Mutating a nanobody against a UPF0033 domain-containing protein

The target, a UPF0033 domain-containing protein from the Terrabacteria group (possibly one domain of it): MQIVDARGLSCPEPAMMAYDALEEFPNEPVKILVSNATSKVNVSEVARRKRREVTVERDGDDFVIIVQ

The starting binder, a nanobody of 126 residues: QVQLQESGGGLVQAGGSLRLSCAASERNPRIQLMGWFRQGPGKEREFAAAIRLKWGITYYADSVKGRFTISRDNDKNTVYLQMNSLKPDDTAVYYCAANTGFVGLAMRRAEIWNYWGQGTQVTVSS

Folding the sequences together gives this model.
Amino acid sequence: MQIVDARGLSCPEPAMMAYDALEEFPNEPVKILVSNATSKVNVSEVARRKRREVTVERDGDDFVIIVQ
Amino acid sequence: QVQLQESGGGLVQAGGSLRLSCAASERNPRIQLMGWFRQGPGKEREFAAAIRLKWGITYYADSVKGRFTISRDNDKNTVYLQMNSLKPDDTAVYYCAANTGFVGLAMRRAEIWNYWGQGTQVTVSS
Repeated sequence: MQIVDARGLSCPEPAMMAYDALEEFPNEPVKILVSNATSKVNVSEVARRKRREVTVERDGDDFVIIVQ
Repeated sequence: QVQLQESGGGLVQAGGSLRLSCAASERNPRIQLMGWFRQGPGKEREFAAAIRLKWGITYYADSVKGRFTISRDNDKNTVYLQMNSLKPDDTAVYYCAANTGFVGLAMRRAEIWNYWGQGTQVTVSS
């Protein structure tokens, strides 16, 4: 599973990193870590526009987005 | 496989400027981030600056913000560190580094970086 650690970064950087990672790993699960709800929404939308399934979990104040 | 070659170090008086360069031996599309660490006498290697190669987004340690500028020339596989208003405390070996992962603020930790240059000495005299 590939990991994108975008915690502590502000919009739009987490979504940009997610886009780049999903382009590089189109057929592998990707875990994306973000620190705020705006980034969680934006990263999830990037993954869904790429026709990927998205699961979101909380880890304290952070969000863990699993893209399958 | 990727080799990093620093240049531009030397001796300079306080208040002066230096420009460091770091050339990668070849284009490697997996490299997402390049940056600079430094190690002063008796200190651990510490983060100075980094740049995301695709988007040009830059990051700086608080100790150098406003004085140092990182930039890149992707056609030459090279990053630069312009160091202005140098102080004696800036004396260090400066190491170029490259990272192939998708990392955020963890970039400030030396152990996540995949490739390192051999370092170039910067000495700032009073």

All structures and outcomes here come from computation, not from an assay. Residues are numbered sequentially along each chain, not by an antibody scheme.

The site on the target has a helical face (Glu13, Met16, Met17, Asp20, Ala21 and Glu24), a strand (Ile3 to Asp5) and the loop after that strand (Ala6 to Leu9). The nanobody meets it with two binding loops. From CDR2, its Arg52, Lys54, Trp55, Ile57 and Tyr59 address the helical face. From CDR3, Phe102, Gly104 and Leu105 lie along the strand and loop, with Phe102 also reaching the helix. Each mutant is built on the best design so far, called the current lead, and compared with it.

Mutant 1. G104A adds a methyl group in CDR3, where the binder's Gly104 makes a backbone hydrogen bond with the target's Asp5. Once G104A is made, the binder is predicted to grip the target more loosely than the current lead, the starting design. No reliable bound arrangement emerges. Glycine may be needed because space is tight, or because it allows backbone angles that other residues resist.

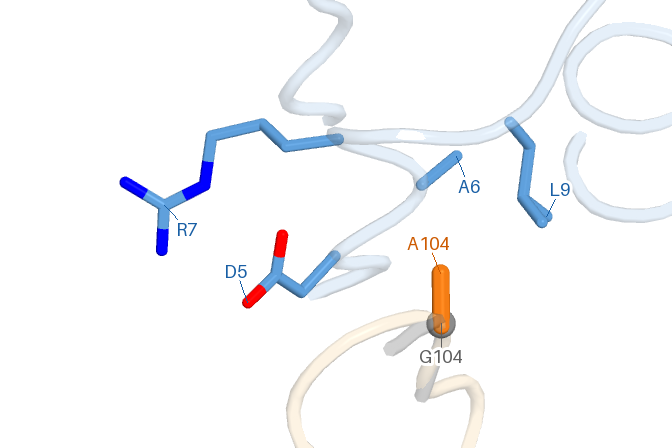
G104A near the target's Asp5, Ala6, Arg7 and Leu9, with the old side chain gray, the new one orange and target residues blue. Dashes in these pictures mark polar contacts in a single prediction; the text counts only contacts that most of the models share.

Mutant 2. L105D puts a carboxylate in place of the CDR3 leucine that rests against the target's Gly8 and Leu9. In predicted binding, the advantage goes to the mutant, which becomes the current lead. Asp105 keeps Gly8, gives up Leu9 and forms a backbone hydrogen bond with the target's Arg7. The target's Met17 also trades contact with the binder's Arg52 for Phe102. No salt bridge to Arg7 appears, so the gain may come from better seating of the loop's backbone.

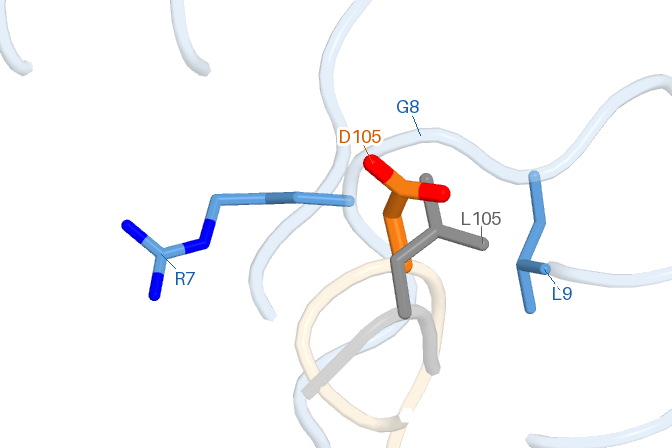
L105D beside the target's Arg7, Gly8 and Leu9.

Mutant 3. V103K gives a long, positive side chain to a CDR3 position where valine only grazes the target's Asp5 and Met17. Against this target, V103K makes for a much worse predicted binder, and it is dropped. One might expect lysine to pair with Asp5, but the complex cannot be modelled with confidence. Perhaps the charge is poorly accommodated so near the greasy Met17.

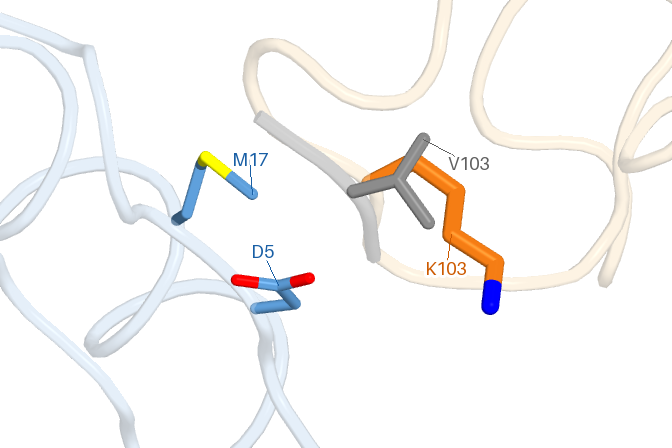
V103K with the target's Asp5 and Met17.

Mutant 4. F102L replaces the CDR3 ring that lies against the target's Val4, Met17, Asp20, Ala21 and Glu24, while its backbone hydrogen-bonds to Asp5. Should the binder carry F102L, its predicted affinity falls steeply, so Phe102 stays. The placement of the binder becomes uncertain. Leucine is still hydrophobic but is shorter, and probably cannot span the gap from strand to helix.

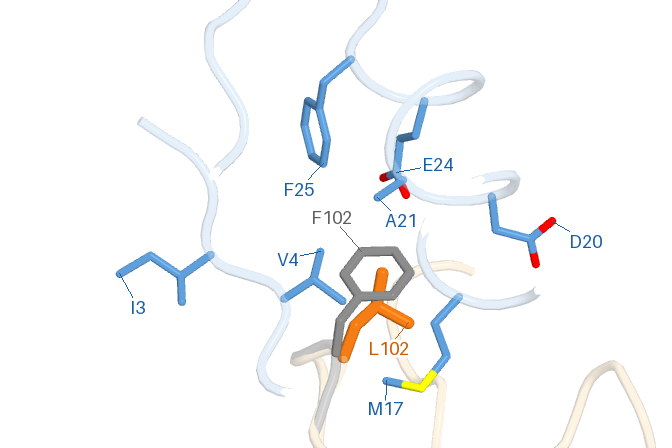
F102L among the target's Val4, Met17, Asp20, Ala21 and Glu24.

Mutant 5. G104W puts the largest side chain on the binder glycine whose backbone bonds to the target's Asp5. With G104W in place, the binder is expected to bind far worse, and the current lead stands. No trustworthy complex is found. As with alanine, the likely trouble is that a side chain disturbs the close approach of the two backbones.

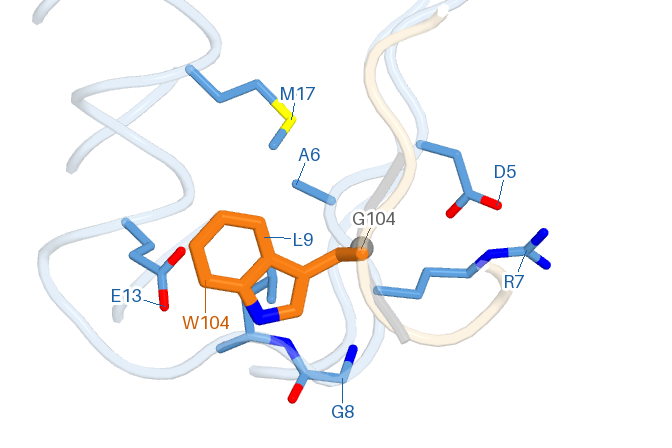
G104W laid onto the earlier design's pose, near the target's Asp5 to Leu9, Glu13 and Met17.

Mutant 6. R52F and A106P come together. In CDR2, Arg52 forms a salt bridge with the target's Glu13, and in CDR3, Ala106 just brushes the target's Asp5. Once both are made, the binder is predicted to hold the target far more loosely than the current lead, and neither is kept. There is no dependable structure to inspect. Phenylalanine cannot form the salt bridge, and proline restricts the backbone, so either or both could be responsible.

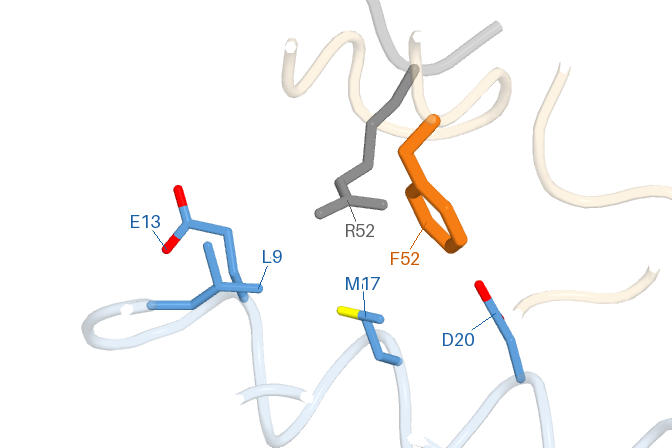
R52F with the target's Leu9, Glu13, Met17 and Asp20.

Mutant 7. R52K keeps the positive charge of the binder arginine that pairs with the target's Glu13. Between R52K and the current lead, predicted binding favors the lead by a wide margin. Lys52 still makes the salt bridge, although the binder's Phe102 loses touch with the target's Met17. The contacts do not readily explain so large a drop. Arginine's flat guanidinium group may fit here in a way that charge alone cannot reproduce.

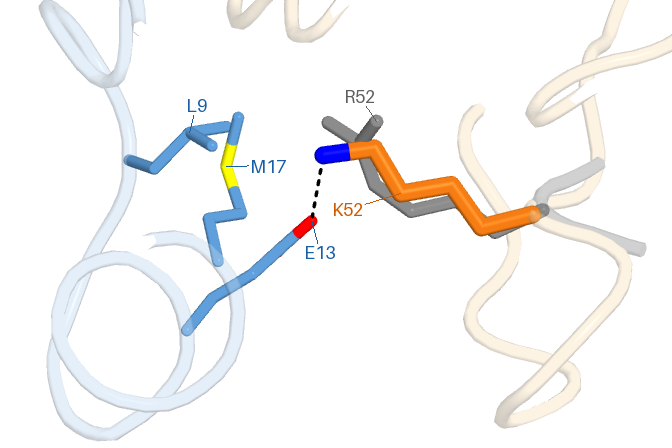
R52K with the target's Leu9, Glu13 and Met17.

Mutant 8. F102R places a long, charged side chain where the binder's phenylalanine touches the target's Val4, Met17, Asp20, Ala21 and Glu24. F102R makes for a far better predicted binder and becomes the current lead. Arg102 preserves the packing against Val4 and Ala21 and the backbone bond to Asp5, and adds salt bridges to Asp20 and Glu24. The binder's Arg52 takes back the contact with Met17. Arginine seems to suit both halves of this patch, with a hydrocarbon stem for the nonpolar residues and a positive tip for the acids.

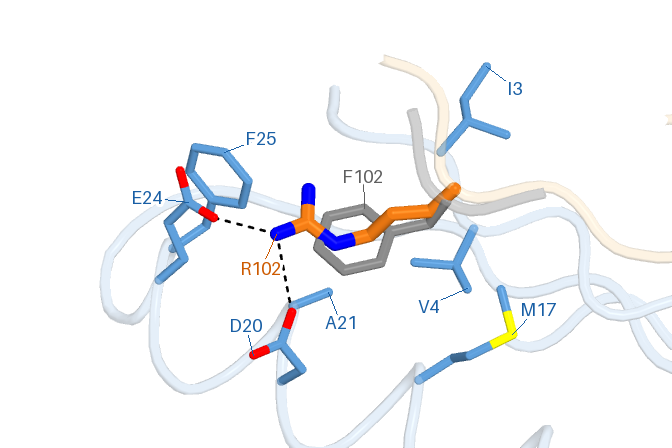
F102R among the target's Val4, Met17, Asp20, Ala21 and Glu24.

Mutant 9. V103K is now made next to Arg102, with the binder's Val103 still in slight contact with the target's Asp5 and Met17. Should the binder carry this lysine, its computed affinity drops sharply, so valine stays. This time a complex can be modelled, and Lys103 merely skims the same residues. It forms no salt bridge, so its charge may be a cost with nothing to repay it.

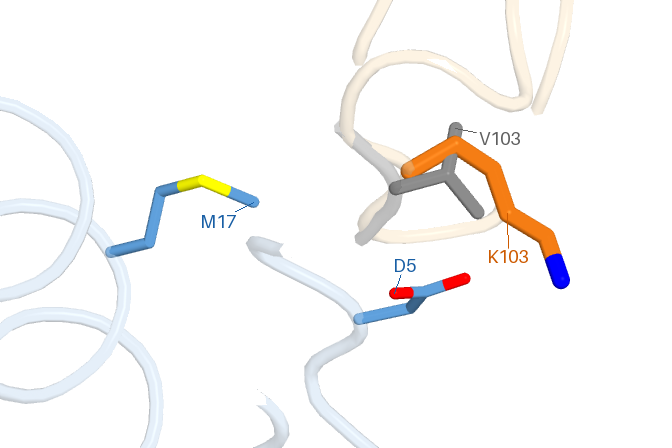
V103K near the target's Asp5 and Met17.

Mutant 10. W55I shrinks the CDR2 tryptophan that covers the target's Met16, Met17 and Asp20. With W55I in place, the binder is expected to bind much more weakly, and the mutation is discarded. The prediction offers no convincing placement. Methionines pack well against aromatic rings, and a compact, branched isoleucine probably cannot cover the same stretch of helix.

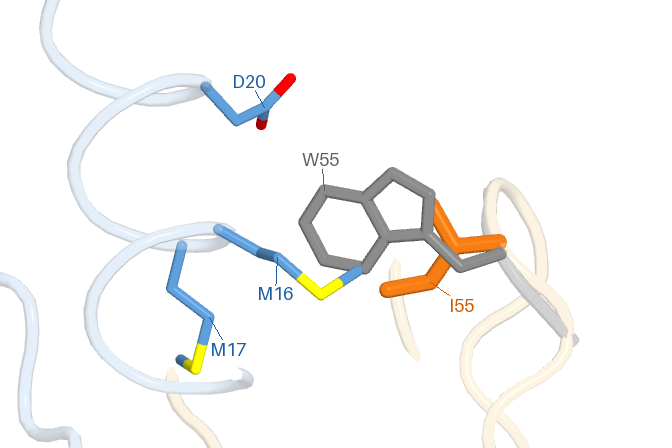
W55I laid onto the earlier design's pose, with the target's Met16, Met17 and Asp20.

Mutant 11. V103F swaps the binder valine that grazes the target's Asp5 and Met17 for an aromatic ring. Once V103F is made, the binder is predicted to grip about as tightly as the current lead, which is retained. Phe103 makes fuller contact with Asp5, to no evident benefit. The position evidently has room for bulk, which suggests that lysine's problem is its charge.

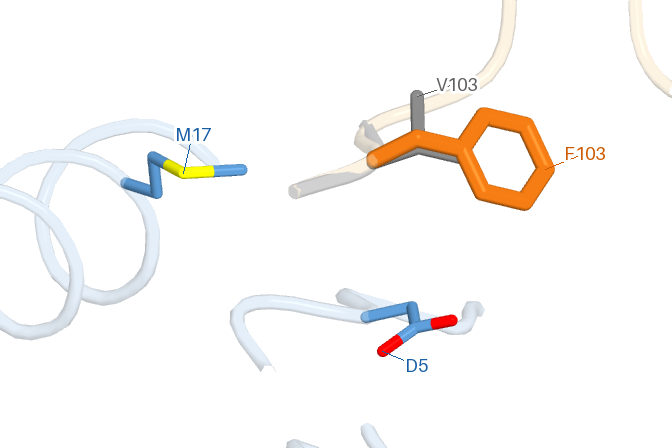
V103F with the target's Asp5 and Met17.

Mutant 12. Y59H and I112S are made together. In CDR2, Tyr59 lies against the target's Glu13 and hydrogen-bonds to it, while Ile112 in CDR3 has no lasting target contact. The predicted advantage goes to the mutant, and both mutations enter the current lead. His59 keeps the hydrogen bond without the packing, and Ser112 stays clear of the target. A smaller polar ring may suit Glu13, or serine may help CDR3 indirectly, but their contributions cannot be separated.

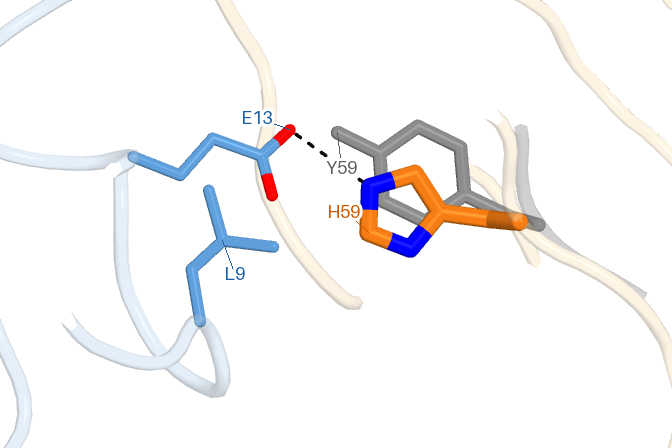
Y59H with the target's Leu9 and Glu13.

Mutant 13. V103K is made on this new lead, where the binder's valine still sits lightly against the target's Asp5 and Met17. It makes for a far weaker predicted binder and is set aside. Lys103 again only brushes those residues. The same result on three backgrounds suggests that the position itself is a poor home for lysine, despite the acid nearby.

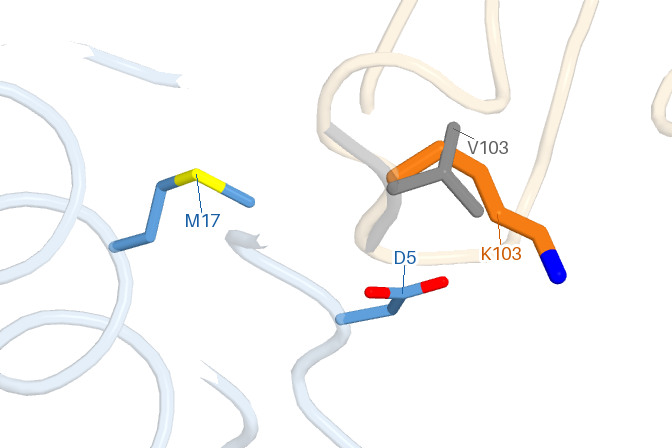
V103K beside the target's Asp5 and Met17.

Mutant 14. R102T shortens the binder residue that packs against the target's Val4 and Ala21, bonds to the Asp5 backbone and pairs with Asp20 and Glu24. Should the binder carry R102T, its predicted affinity falls a long way, so arginine stays. Thr102 retains Val4 and the backbone bond but loses the helix contacts. Taken with leucine, this suggests that the side chain must reach across to the helix.

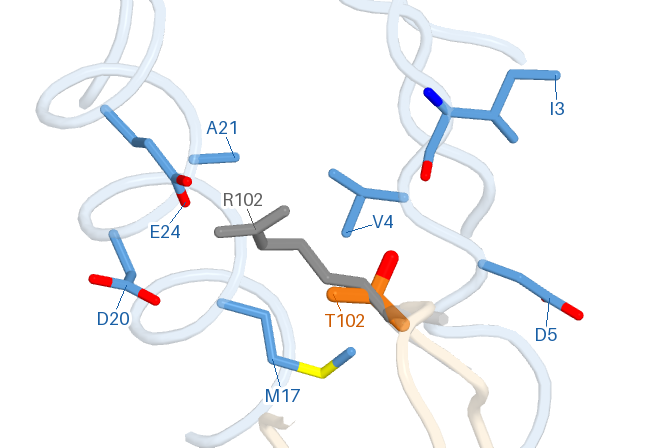
R102T among the target's Val4, Asp5, Asp20, Ala21 and Glu24.

Mutant 15. G104H introduces a polar ring at the binder glycine that hydrogen-bonds to the backbone of the target's Asp5. With G104H in place, the modelled binding is far worse, and the current lead is unchanged. The binder has no well-defined position on the target. A polar side chain does not rescue the site, which points to space or backbone shape as the constraint.

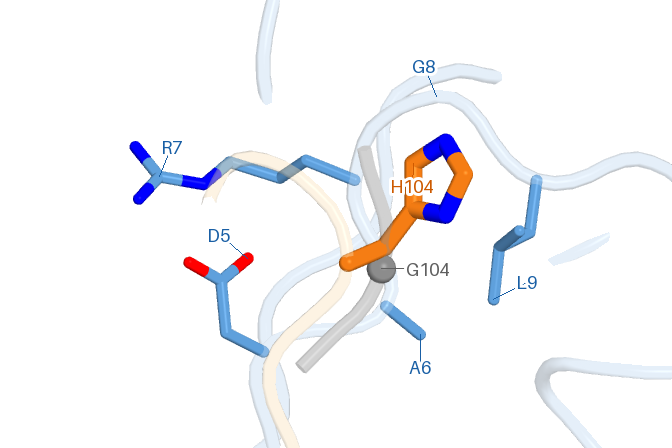
G104H near the target's Asp5, Ala6, Arg7, Gly8 and Leu9.

Mutant 16. G104A returns, now in a binder carrying Arg102 and Asp105, with Gly104 still bonded to the target's Asp5. Once it is made, the predicted grip is far looser than the current lead's, and glycine stays. Again no reliable complex forms in the prediction. The gains on either side apparently do not make even a methyl group tolerable.

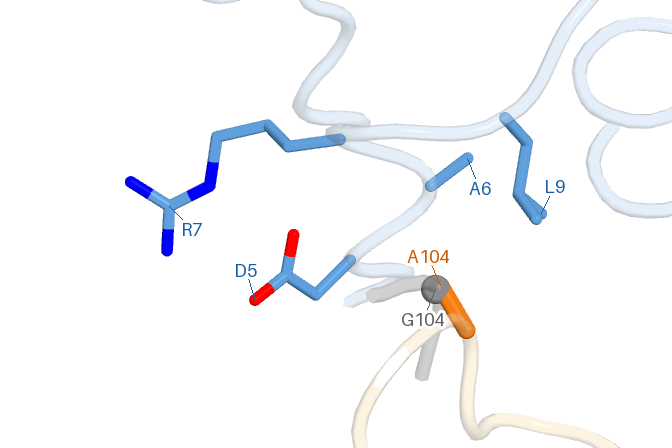
G104A with the target's Asp5, Ala6, Arg7 and Leu9.

Mutant 17. N28T alters a CDR1 asparagine with no consistent target contact, and A106G trims the CDR3 alanine that brushes the target's Asp5. In computed binding, the current lead has the advantage, and both mutations are dropped. Neither new residue holds a contact with the target. Glycine might loosen CDR3, or threonine might shift CDR1, but the contacts say little about which matters.

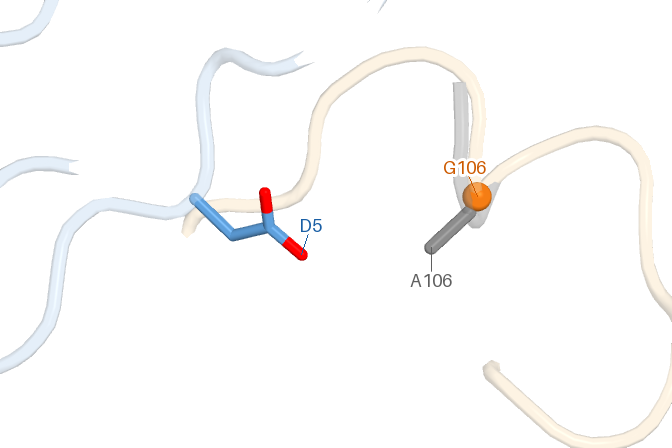
A106G near the target's Asp5.

Mutant 18. R52T puts a short, neutral residue in place of the binder arginine that lies against the target's Glu13 and Met17 and forms a salt bridge with Glu13. It makes for a worse predicted binder, so Arg52 remains. Thr52 keeps Met17 but loses Glu13, which plausibly accounts for some of the drop. Lysine kept the salt bridge on an earlier lead and still fared badly, so arginine's shape probably matters too.

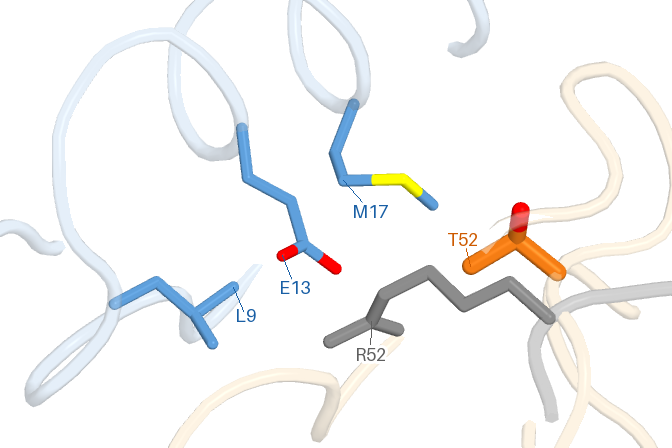
R52T with the target's Leu9, Glu13 and Met17.

Mutant 19. Q32H changes a CDR1 glutamine that grazes the target's Asp20, and G101L enlarges a CDR3 glycine with no steady hold on the target. Should the binder carry both, its predicted affinity holds about steady, and the current lead is kept. His32 lightly touches Asp20 and Glu24, while Leu101 gains no contact. The binder's Trp55 trades the target's Asp20 for Tyr19, and His59 now packs against Glu13. These small shifts seem to add up to little.

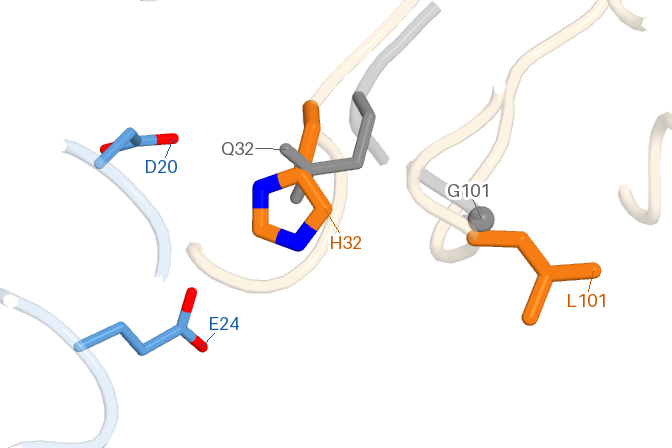
Q32H and G101L with the target's Asp20 and Glu24.

The best design overall is mutant 12, which carries L105D, F102R, Y59H and I112S. Its interface is modelled with confidence, and it is predicted to bind far better than the starting nanobody.

Its sequence: QVQLQESGGGLVQAGGSLRLSCAASERNPRIQLMGWFRQGPGKEREFAAAIRLKWGITHYADSVKGRFTISRDNDKNTVYLQMNSLKPDDTAVYYCAANTGRVGDAMRRAESWNYWGQGTQVTVSS

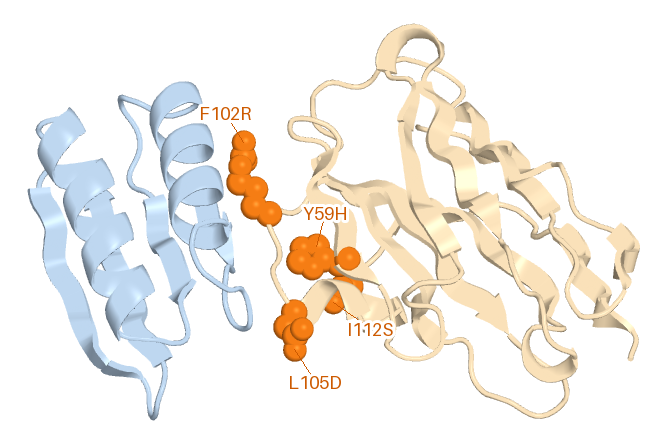
The whole final complex, with the target pale blue, the binder pale orange and the side chains that differ from the start as orange spheres.

On the target's helical face, the predictions favor long, positive side chains for the acids and a broad ring for the methionines. The binder's Arg102 gives the clearest gain, crossing the target's Val4 and Ala21 to reach Asp20 and Glu24. Arg52 pairs with the target's Glu13, and Trp55 covers Met16 and Met17. The binder's Lys54, paired with Asp20, and Ile57, against Glu13 and Met16, also contribute contacts but were never varied. Histidine at binder position 59 keeps a hydrogen bond to Glu13, though its benefit is seen only together with Ser112.

Along the target's strand and loop, the predictions favor backbone pairing. Binder positions 102 and 104 bond to the target's Asp5, with glycine preferred at 104, and aspartate at 105 brings a backbone bond to Arg7. Position 103 accepts either valine or phenylalanine. They disfavor any side chain tried at 104, lysine at 103, shorter residues at 102, isoleucine at 55 and the replacements tried for Arg52, even the one that keeps its charge.